Sequence Changes in an 83-Residue Minibinder Against the Toxin RelE

The surface of the target covered by the binder was built largely from two helical stretches and the loops beside them. One stretch offered K21, F22, Y24 and I25, with L19, S20 and K27 in adjoining loops. The other ran from K46 through E50, F53, R54 and T57 to R62, with S68 and F69 in a nearby loop. It was a mixed surface: greasy and aromatic patches lay among many positive charges, with E50 and E60 as acidic exceptions.

The target was RelE from Fibrobacter, the mRNA-cleaving toxin of the RelBE toxin-antitoxin system. Target sequence: MVTTRRQKAPIMNENIDNLSKFDYIIKRYTVRITHKALKNLDKMPKPEQEKFFRLKTALETRGPEQPSFMNYSKLGMNMYHCHLSRKWVACWKNESGTLTIEVYYVGSRESAPYARH

The starting binder was a small helical protein. Its L5 and L36 lay against the second stretch, L16 and L17 against the first, and E9 and E13 paired with the target's K27. Starting binder sequence: MLKLLESLEKTIESILLSSGNEKVARKAAMMYLEALIEPSGEAFVEAMKNLYEFLKESGEVSEENLKELKENIDEVEEALKNQ

Computed backbone of the complex, before any changes:
């Protein structure tokens, strides 16, 4: 389960600079990973698992648009992907009007939903 | 590998939320977020080691939290070597 936990009550808001640092680390989005994507992830090489974890954290903190990740692009309305490495990709969507991101594919590039082979 | 990265993340969160020095915490948070977008796991580990050194030199983080952070980073590094 991936959840963002708000650790501080409103009392901390008296410190405006602290609020700014929380914007950097606050997990505004809930990232849900489908069961099938989780199973594929478990079978992937450790470096790609590590890269995916970093992507998941970036999605949680900065939202669905991730131009700093390799080969990032939109696949359609509210649908996105990037490469974790040459052979491995992740695909996610952000349901309209929500702070929920669903990772619906993690796996080989050749088997990705958008692949033409 | 995922459990090691979760432990590292929780250690970072604990350090940032317990910090009494806002400027140190802000820079540390920025360094952590920049590490997330490094192109490789090796570069991520290097960036995390730089973050560790910054926190250590700041004097704002307990020895217990610094030790835990170093152990977390070392465990991730070792796991990446043992593919």
């Amino acid at each position: 389960m991936v959840t963002t936990r708000r650790q501080k009550a409103p009392i901390m808001n008296e410190n405006i600079d602290n609020l700014s640092k929380f914007d950097y680390i606050i997990k505004r989005y809930t990232v849900r990973i489908t069961h099938k994507a989780l199973k594929n992830l478990d079978k992937m090489p450790k470096p790609e698992q590590e890269k995916f974890f970093r992507l998941k954290t970036a999605l949680e903190t900065r939202g669905p648009e991730q131009p700093s990740f390799m080969n990032y692009s939109k696949l359609g309305m509210n649908m996105y992907h990037c490469h974790l490495s040459r052979k491995w990709v992740a695909c996610w969507k952000n349901e309209s009007g929500t702070l929920t991101i669903e990772v619906y594919y993690v796996g080989s590039r050749e088997s990705a939903p958008y692949a033409r082979h | 590998m995922l459990k090691l990265l979760e432990s590292l993340e929780k250690t970072i969160e604990s350090i940032l939320l317990s910090s009494g020095n806002e400027k140190v915490a802000r820079k540390a948070a920025m360094m952590y977020l920049e590490a997330l977008i490094e192109p490789s796991g090796e570069a991520f580990v290097e960036a995390m080691k730089n973050l560790y050194e910054f926190l250590k030199e700041s004097g704002e983080v307990s020895e217990e939290n610094l030790k835990e952070l170093k152990e977390n980073i070392d465990e991730v590094e070792e796991a990446l070597k043992n593919q």

Structures and outcomes alike were computed: a model's judgement of each predicted interface, not a laboratory assay, decided whether a variant counted as stronger or weaker. Each variant was compared with the baseline, the best design up to that point.

1. Variant L4K/L5Y/L17I/R26K, scored against the target, gave a large predicted gain in affinity and became the baseline. In helix 1, L5 had packed on the target's E50 and F53; Y5 packed on F53 and R54 and hydrogen-bonded to T57. I17 kept the contact with F22 and added I25. Position 4 had no steady contact before or after, and K26, in helix 2, touched the target only lightly. The added contacts may have contributed, but the four mutations were not separated.

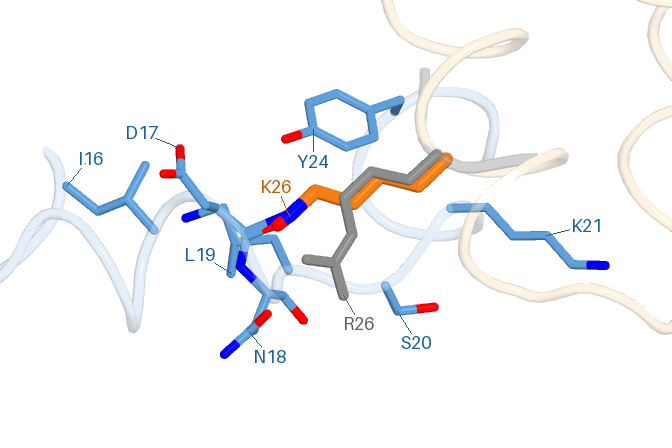
Close-up of R26K, with the old side chain in gray, the new one in orange and the target's I16, D17, N18, L19, S20, K21 and Y24 in blue. In every panel, a dashed line is a polar contact in that particular model; only those that persist from model to model count as bonds in the text.

2. L16D/A25Q/L36A/F44W was predicted to make binding much weaker, and the baseline stayed. L16 had packed on the target's I25, A25 on K21, and both L36 and F44 on R54. The model found no dependable placement for the variant, so no new contacts could be read. Putting a charge at position 16, beside a greasy isoleucine, was a plausible cause, but the mutations came together and none could be blamed alone.

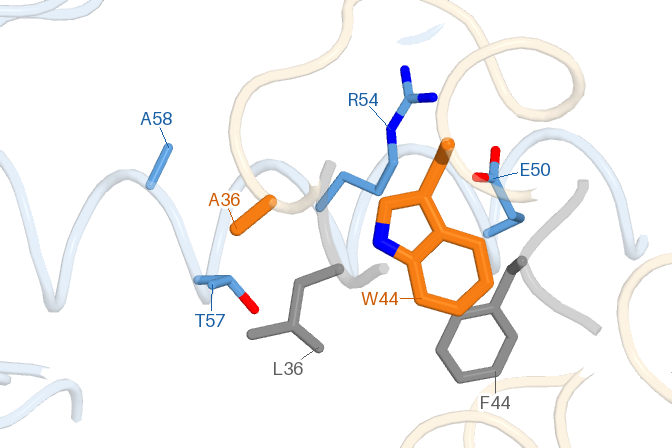
Close-up of L36A and F44W with the target's E50, R54, T57 and A58.

3. What E9M did to binding, by prediction, was weaken it severely; the baseline was kept. E9, in helix 1, had formed a salt bridge with the target's K27 and a hydrogen bond to T57, although it also sat near the like-charged E60. The variant had no reliable pose. Methionine carries no charge to pair with K27, which probably mattered more than relief from E60.

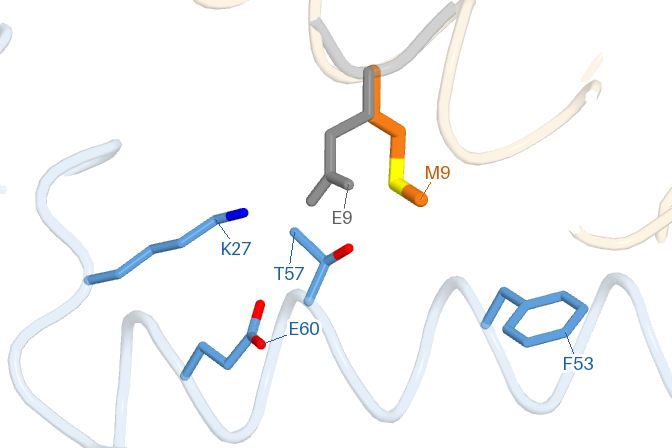
Close-up of E9M, the variant laid onto the earlier design's pose, with the target's K27, F53, T57 and E60.

4. For the binder in complex with the target, the L36W variant was computed to be a strongly affinity-reducing change, and it was not carried forward. L36, near the end of helix 2, packed on the target's R54 and T57, while its backbone hydrogen-bonded to R54. No trustworthy pose emerged for W36. Tryptophan is also greasy but much larger, so crowding was a reasonable inference.

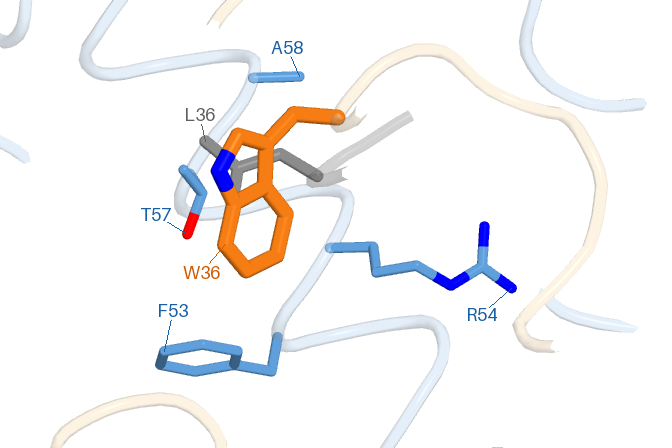
Close-up of L36W with the target's F53, R54, T57 and A58.

5. The L36D change seemed, in the model, to hurt badly, and the baseline again stood. The same leucine contacts with the target's R54 and T57 were at stake, and again the pose could not be trusted. Aspartate could in principle attract R54, but it is small and charged, and presumably could not replace leucine's greasy packing.

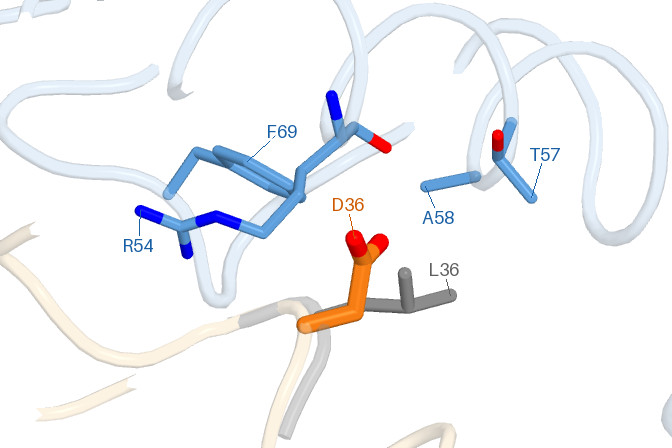
Close-up of L36D, the variant laid onto the earlier design's pose, with the target's R54, T57, A58 and F69.

6. Variant A25Q/K26H/A35E/L36W, scored against the target, gave a large predicted loss in affinity and was set aside. In helix 2, A25 had packed on the target's K21, K26 had lightly touched N18, L19, K21 and Y24, and A35 had grazed R54. The new side chains could not be placed with confidence. L36W had been just as damaging alone, so it may be enough to account for the loss; the other three remained unresolved.

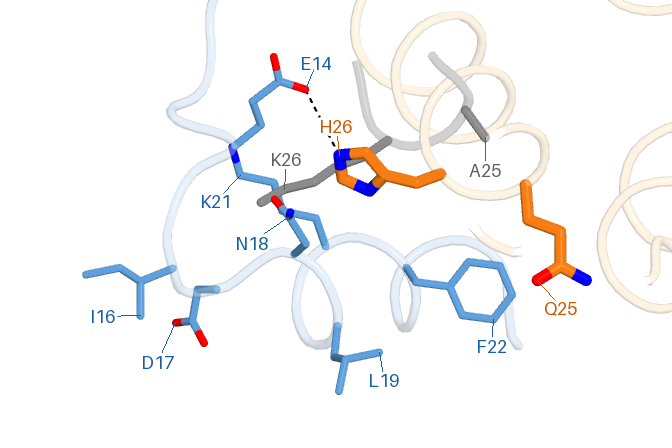
Close-up of K26H and A25Q with the target's E14, I16, D17, N18, L19, K21 and F22.

7. I37P was predicted to make binding plainly stronger, and it became the new baseline. Position 37 lay in the loop after helix 2, where isoleucine and proline alike packed on the target's S68 and F69. Elsewhere Y5 gained E50 but lost F53 and its bond to T57, while Y32 and L33 picked up T57 and T61. Local contacts therefore did not explain the gain; proline's stiffer backbone may have steadied the loop.

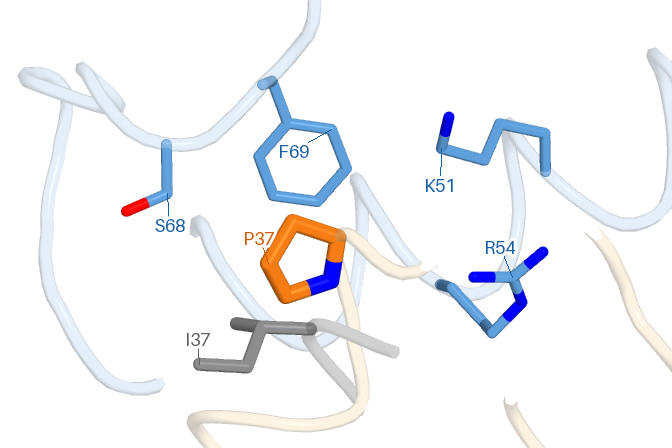
Close-up of I37P with the target's K51, R54, S68 and F69.

8. What E13K/A29V/E38H/P39A did to binding, by prediction, was weaken it greatly, so the baseline was unchanged. E13, in helix 1, had formed a salt bridge with the target's K27, and E38 had hydrogen-bonded to R54 through its backbone. A29 and P39 had only slight contacts. The model gave no dependable pose. A lysine at position 13 would face K27 with like charge, a likely handicap, though the four mutations were never separated.

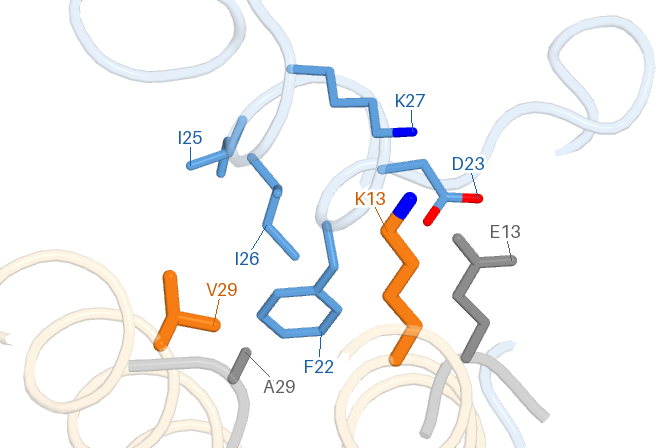
Close-up of E13K and A29V with the target's F22, D23, I25, I26 and K27.

9. For the binder in complex with the target, the K26R variant was modelled as an affinity-neutral change, and K26 was retained. The lysine had packed on the target's K21; the arginine packed on Y24 instead, with a backbone hydrogen bond to the same residue. Both side chains are long and positively charged, which may be why the exchange cost nothing.

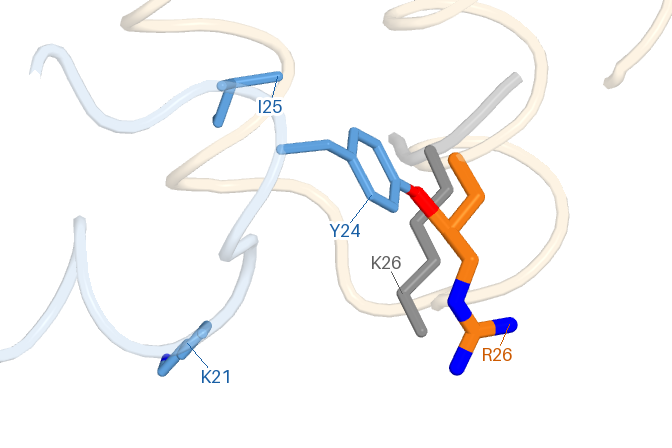
Close-up of K26R with the target's K21, Y24 and I25.

10. The E9W change seemed, by prediction, to do nothing, and the baseline kept E9. The glutamate's salt bridge with the target's K27 disappeared, as did that of E13, but W9 packed on I25, K27 and T61. A broad aromatic surface may have repaid the lost charge pairing, which the slimmer methionine had not managed against the earlier baseline.

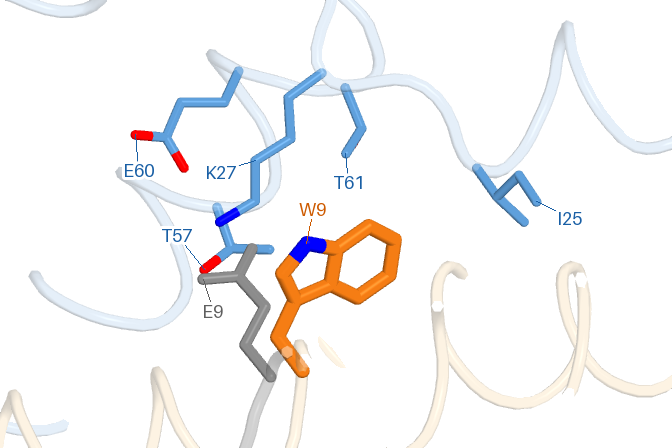
Close-up of E9W with the target's I25, K27, T57, E60 and T61.

11. Variant E13Y/L33I/E34R/Q83N, scored against the target, gave a plain predicted loss in affinity and was not kept. Y13 packed on the target's I25 but gave up the salt bridge with K27. I33, in helix 2, held R62 but lost T61. Position 34 had no steady contact either way, and N83 still packed on K46. The lost charge pair may have contributed, but the group hid each mutation's share.

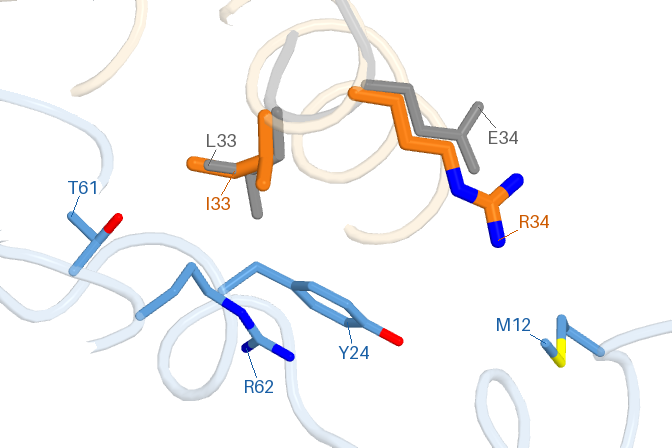
Close-up of L33I and E34R, the old binder laid onto the new pose, with the target's M12, Y24, T61 and R62.

12. M30Y was predicted to make binding no different, and the baseline stayed. M30, in helix 2, had no steady contact in this baseline, whereas Y30 packed on the target's I16. Meanwhile E34 gained a salt bridge with R62, and E22 lost its packing on K21. These gains and losses may simply have offset one another.

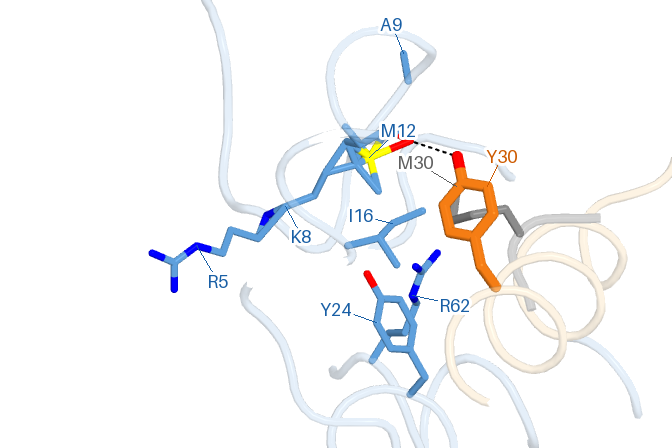
Close-up of M30Y with the target's R5, K8, A9, M12, I16, Y24 and R62.

13. What E22A did to binding, by prediction, was weaken it greatly, so E22 was retained. At the start of helix 2, E22 had packed on the target's K21; A22 had no steady contact. Alanine removed both the length and the negative charge that suited a lysine. Yet the contact had also vanished in the neutral M30Y variant, so its absence alone could not fully explain so large a loss.

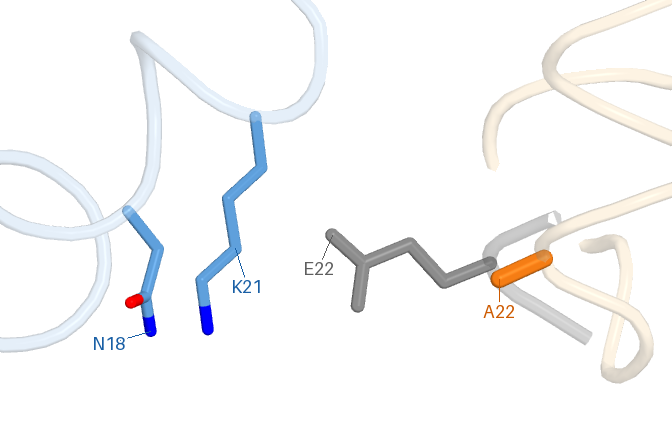
Close-up of E22A with the target's N18 and K21.

14. For the binder in complex with the target, the Y5L variant was computed to be a plainly affinity-enhancing change, and it became the baseline. Y5 had hydrogen-bonded to the target's E50 and packed on E50 and R54; L5 packed on E50 and F53. The smaller, wholly greasy side chain may have suited F53 better. This restored the starting residue, so the tyrosine was probably not what had made the first group succeed.

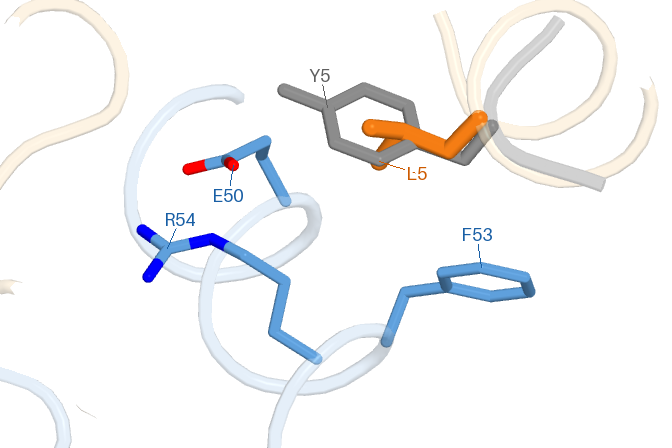
Close-up of Y5L with the target's E50, F53 and R54.

15. The L2H/M30Y/E38W/F44W change seemed, in the model, to hurt badly, and the baseline was unaltered. H2 still packed on the target's F53, W44 on R54, and the backbone of W38 still bonded to R54. Y30 lost Y24, and Y32 lost T57. M30Y had been neutral alone on an earlier baseline, and the surviving contacts did not account for so large a loss.

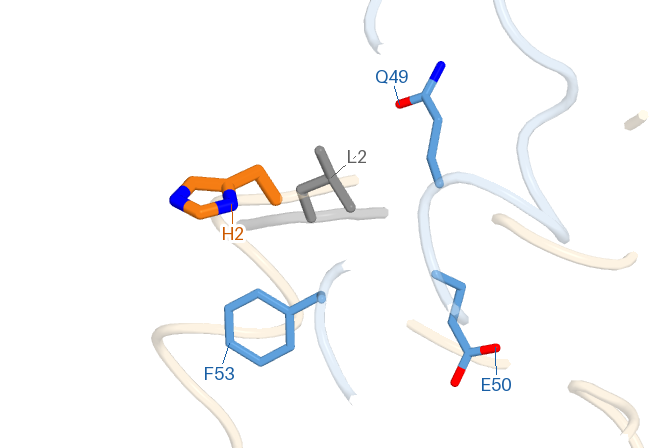
Close-up of L2H with the target's Q49, E50 and F53.

16. Variant E9K, scored against the target, gave no predicted change in affinity, and E9 stayed in the baseline. The glutamate had paired with the target's K27 while lying close to E60. The lysine reversed the arrangement, forming a salt bridge with E60 and packing on T57. One charge pair had apparently been traded for another.

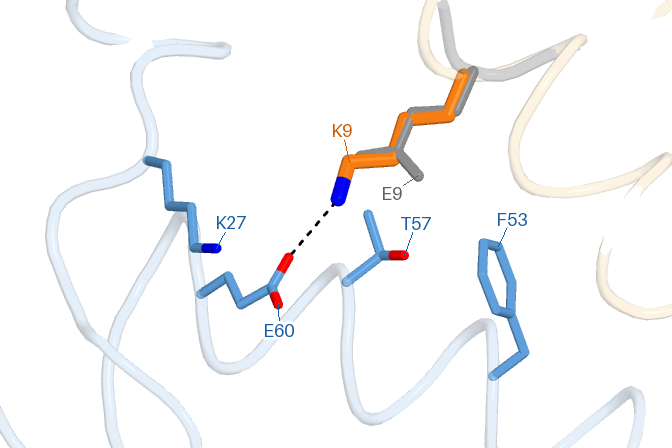
Close-up of E9K with the target's K27, F53, T57 and E60.

17. S40P was predicted to make binding much weaker, and it was rejected. S40, in the loop before helix 3, had only brushed the target's R54, and the variant had no reliable pose. So slight a contact did not explain the loss. Proline's rigidity may have disturbed the loop here, although it had been favorable at position 37.

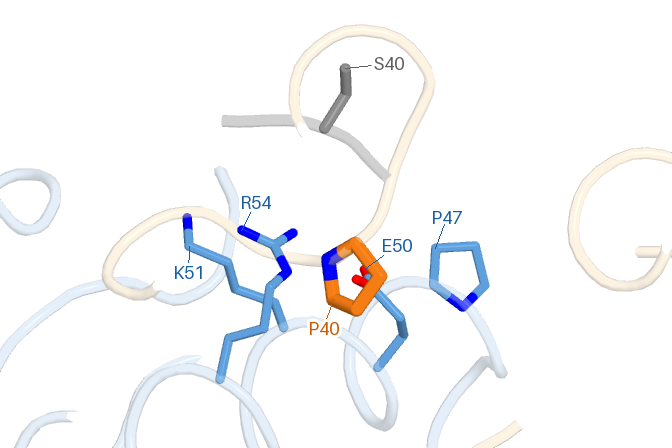
Close-up of S40P, the variant laid onto the earlier design's pose, with the target's P47, E50, K51 and R54.

The overall best was therefore the Y5L variant, which differed from the starting binder by L4K, L17I, R26K and I37P and was predicted to bind far more strongly. Final binder sequence: MLKKLESLEKTIESILISSGNEKVAKKAAMMYLEALPEPSGEAFVEAMKNLYEFLKESGEVSEENLKELKENIDEVEEALKNQ

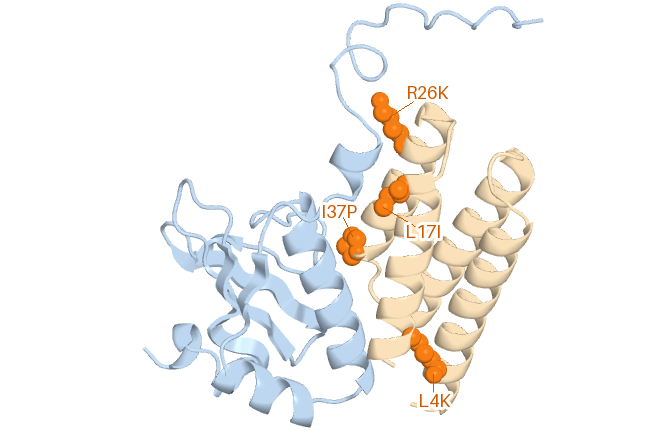
The whole final complex, with the target in pale blue, the binder in pale orange and the side chains that differ from the start as orange spheres.

Taken together, the predictions favored a binder that met this target with greasy side chains of moderate size, flanked by well-placed charges. Position 36 was the clearest case: leucine suited R54 and T57, while tryptophan and aspartate each failed alone. At position 5, leucine against E50 and F53 was preferred to tyrosine. Position 37 favored proline beside S68 and F69, but proline was best avoided at position 40.

Near K21, glutamate was favored at position 22 over alanine, and position 26 accepted either lysine or arginine. Position 9, between K27 and E60, tolerated glutamate, lysine or tryptophan, whereas methionine failed on an earlier baseline. An acid at position 13 was a sensible match for K27, though its replacements were tried only in groups.

Other lessons were weaker. L4K and L17I arrived within a successful group, so their own value was unknown. L2, L16, A25, E38 and F44 touched the target in the final model and were changed only in groups that failed, which made keeping them prudent rather than proven.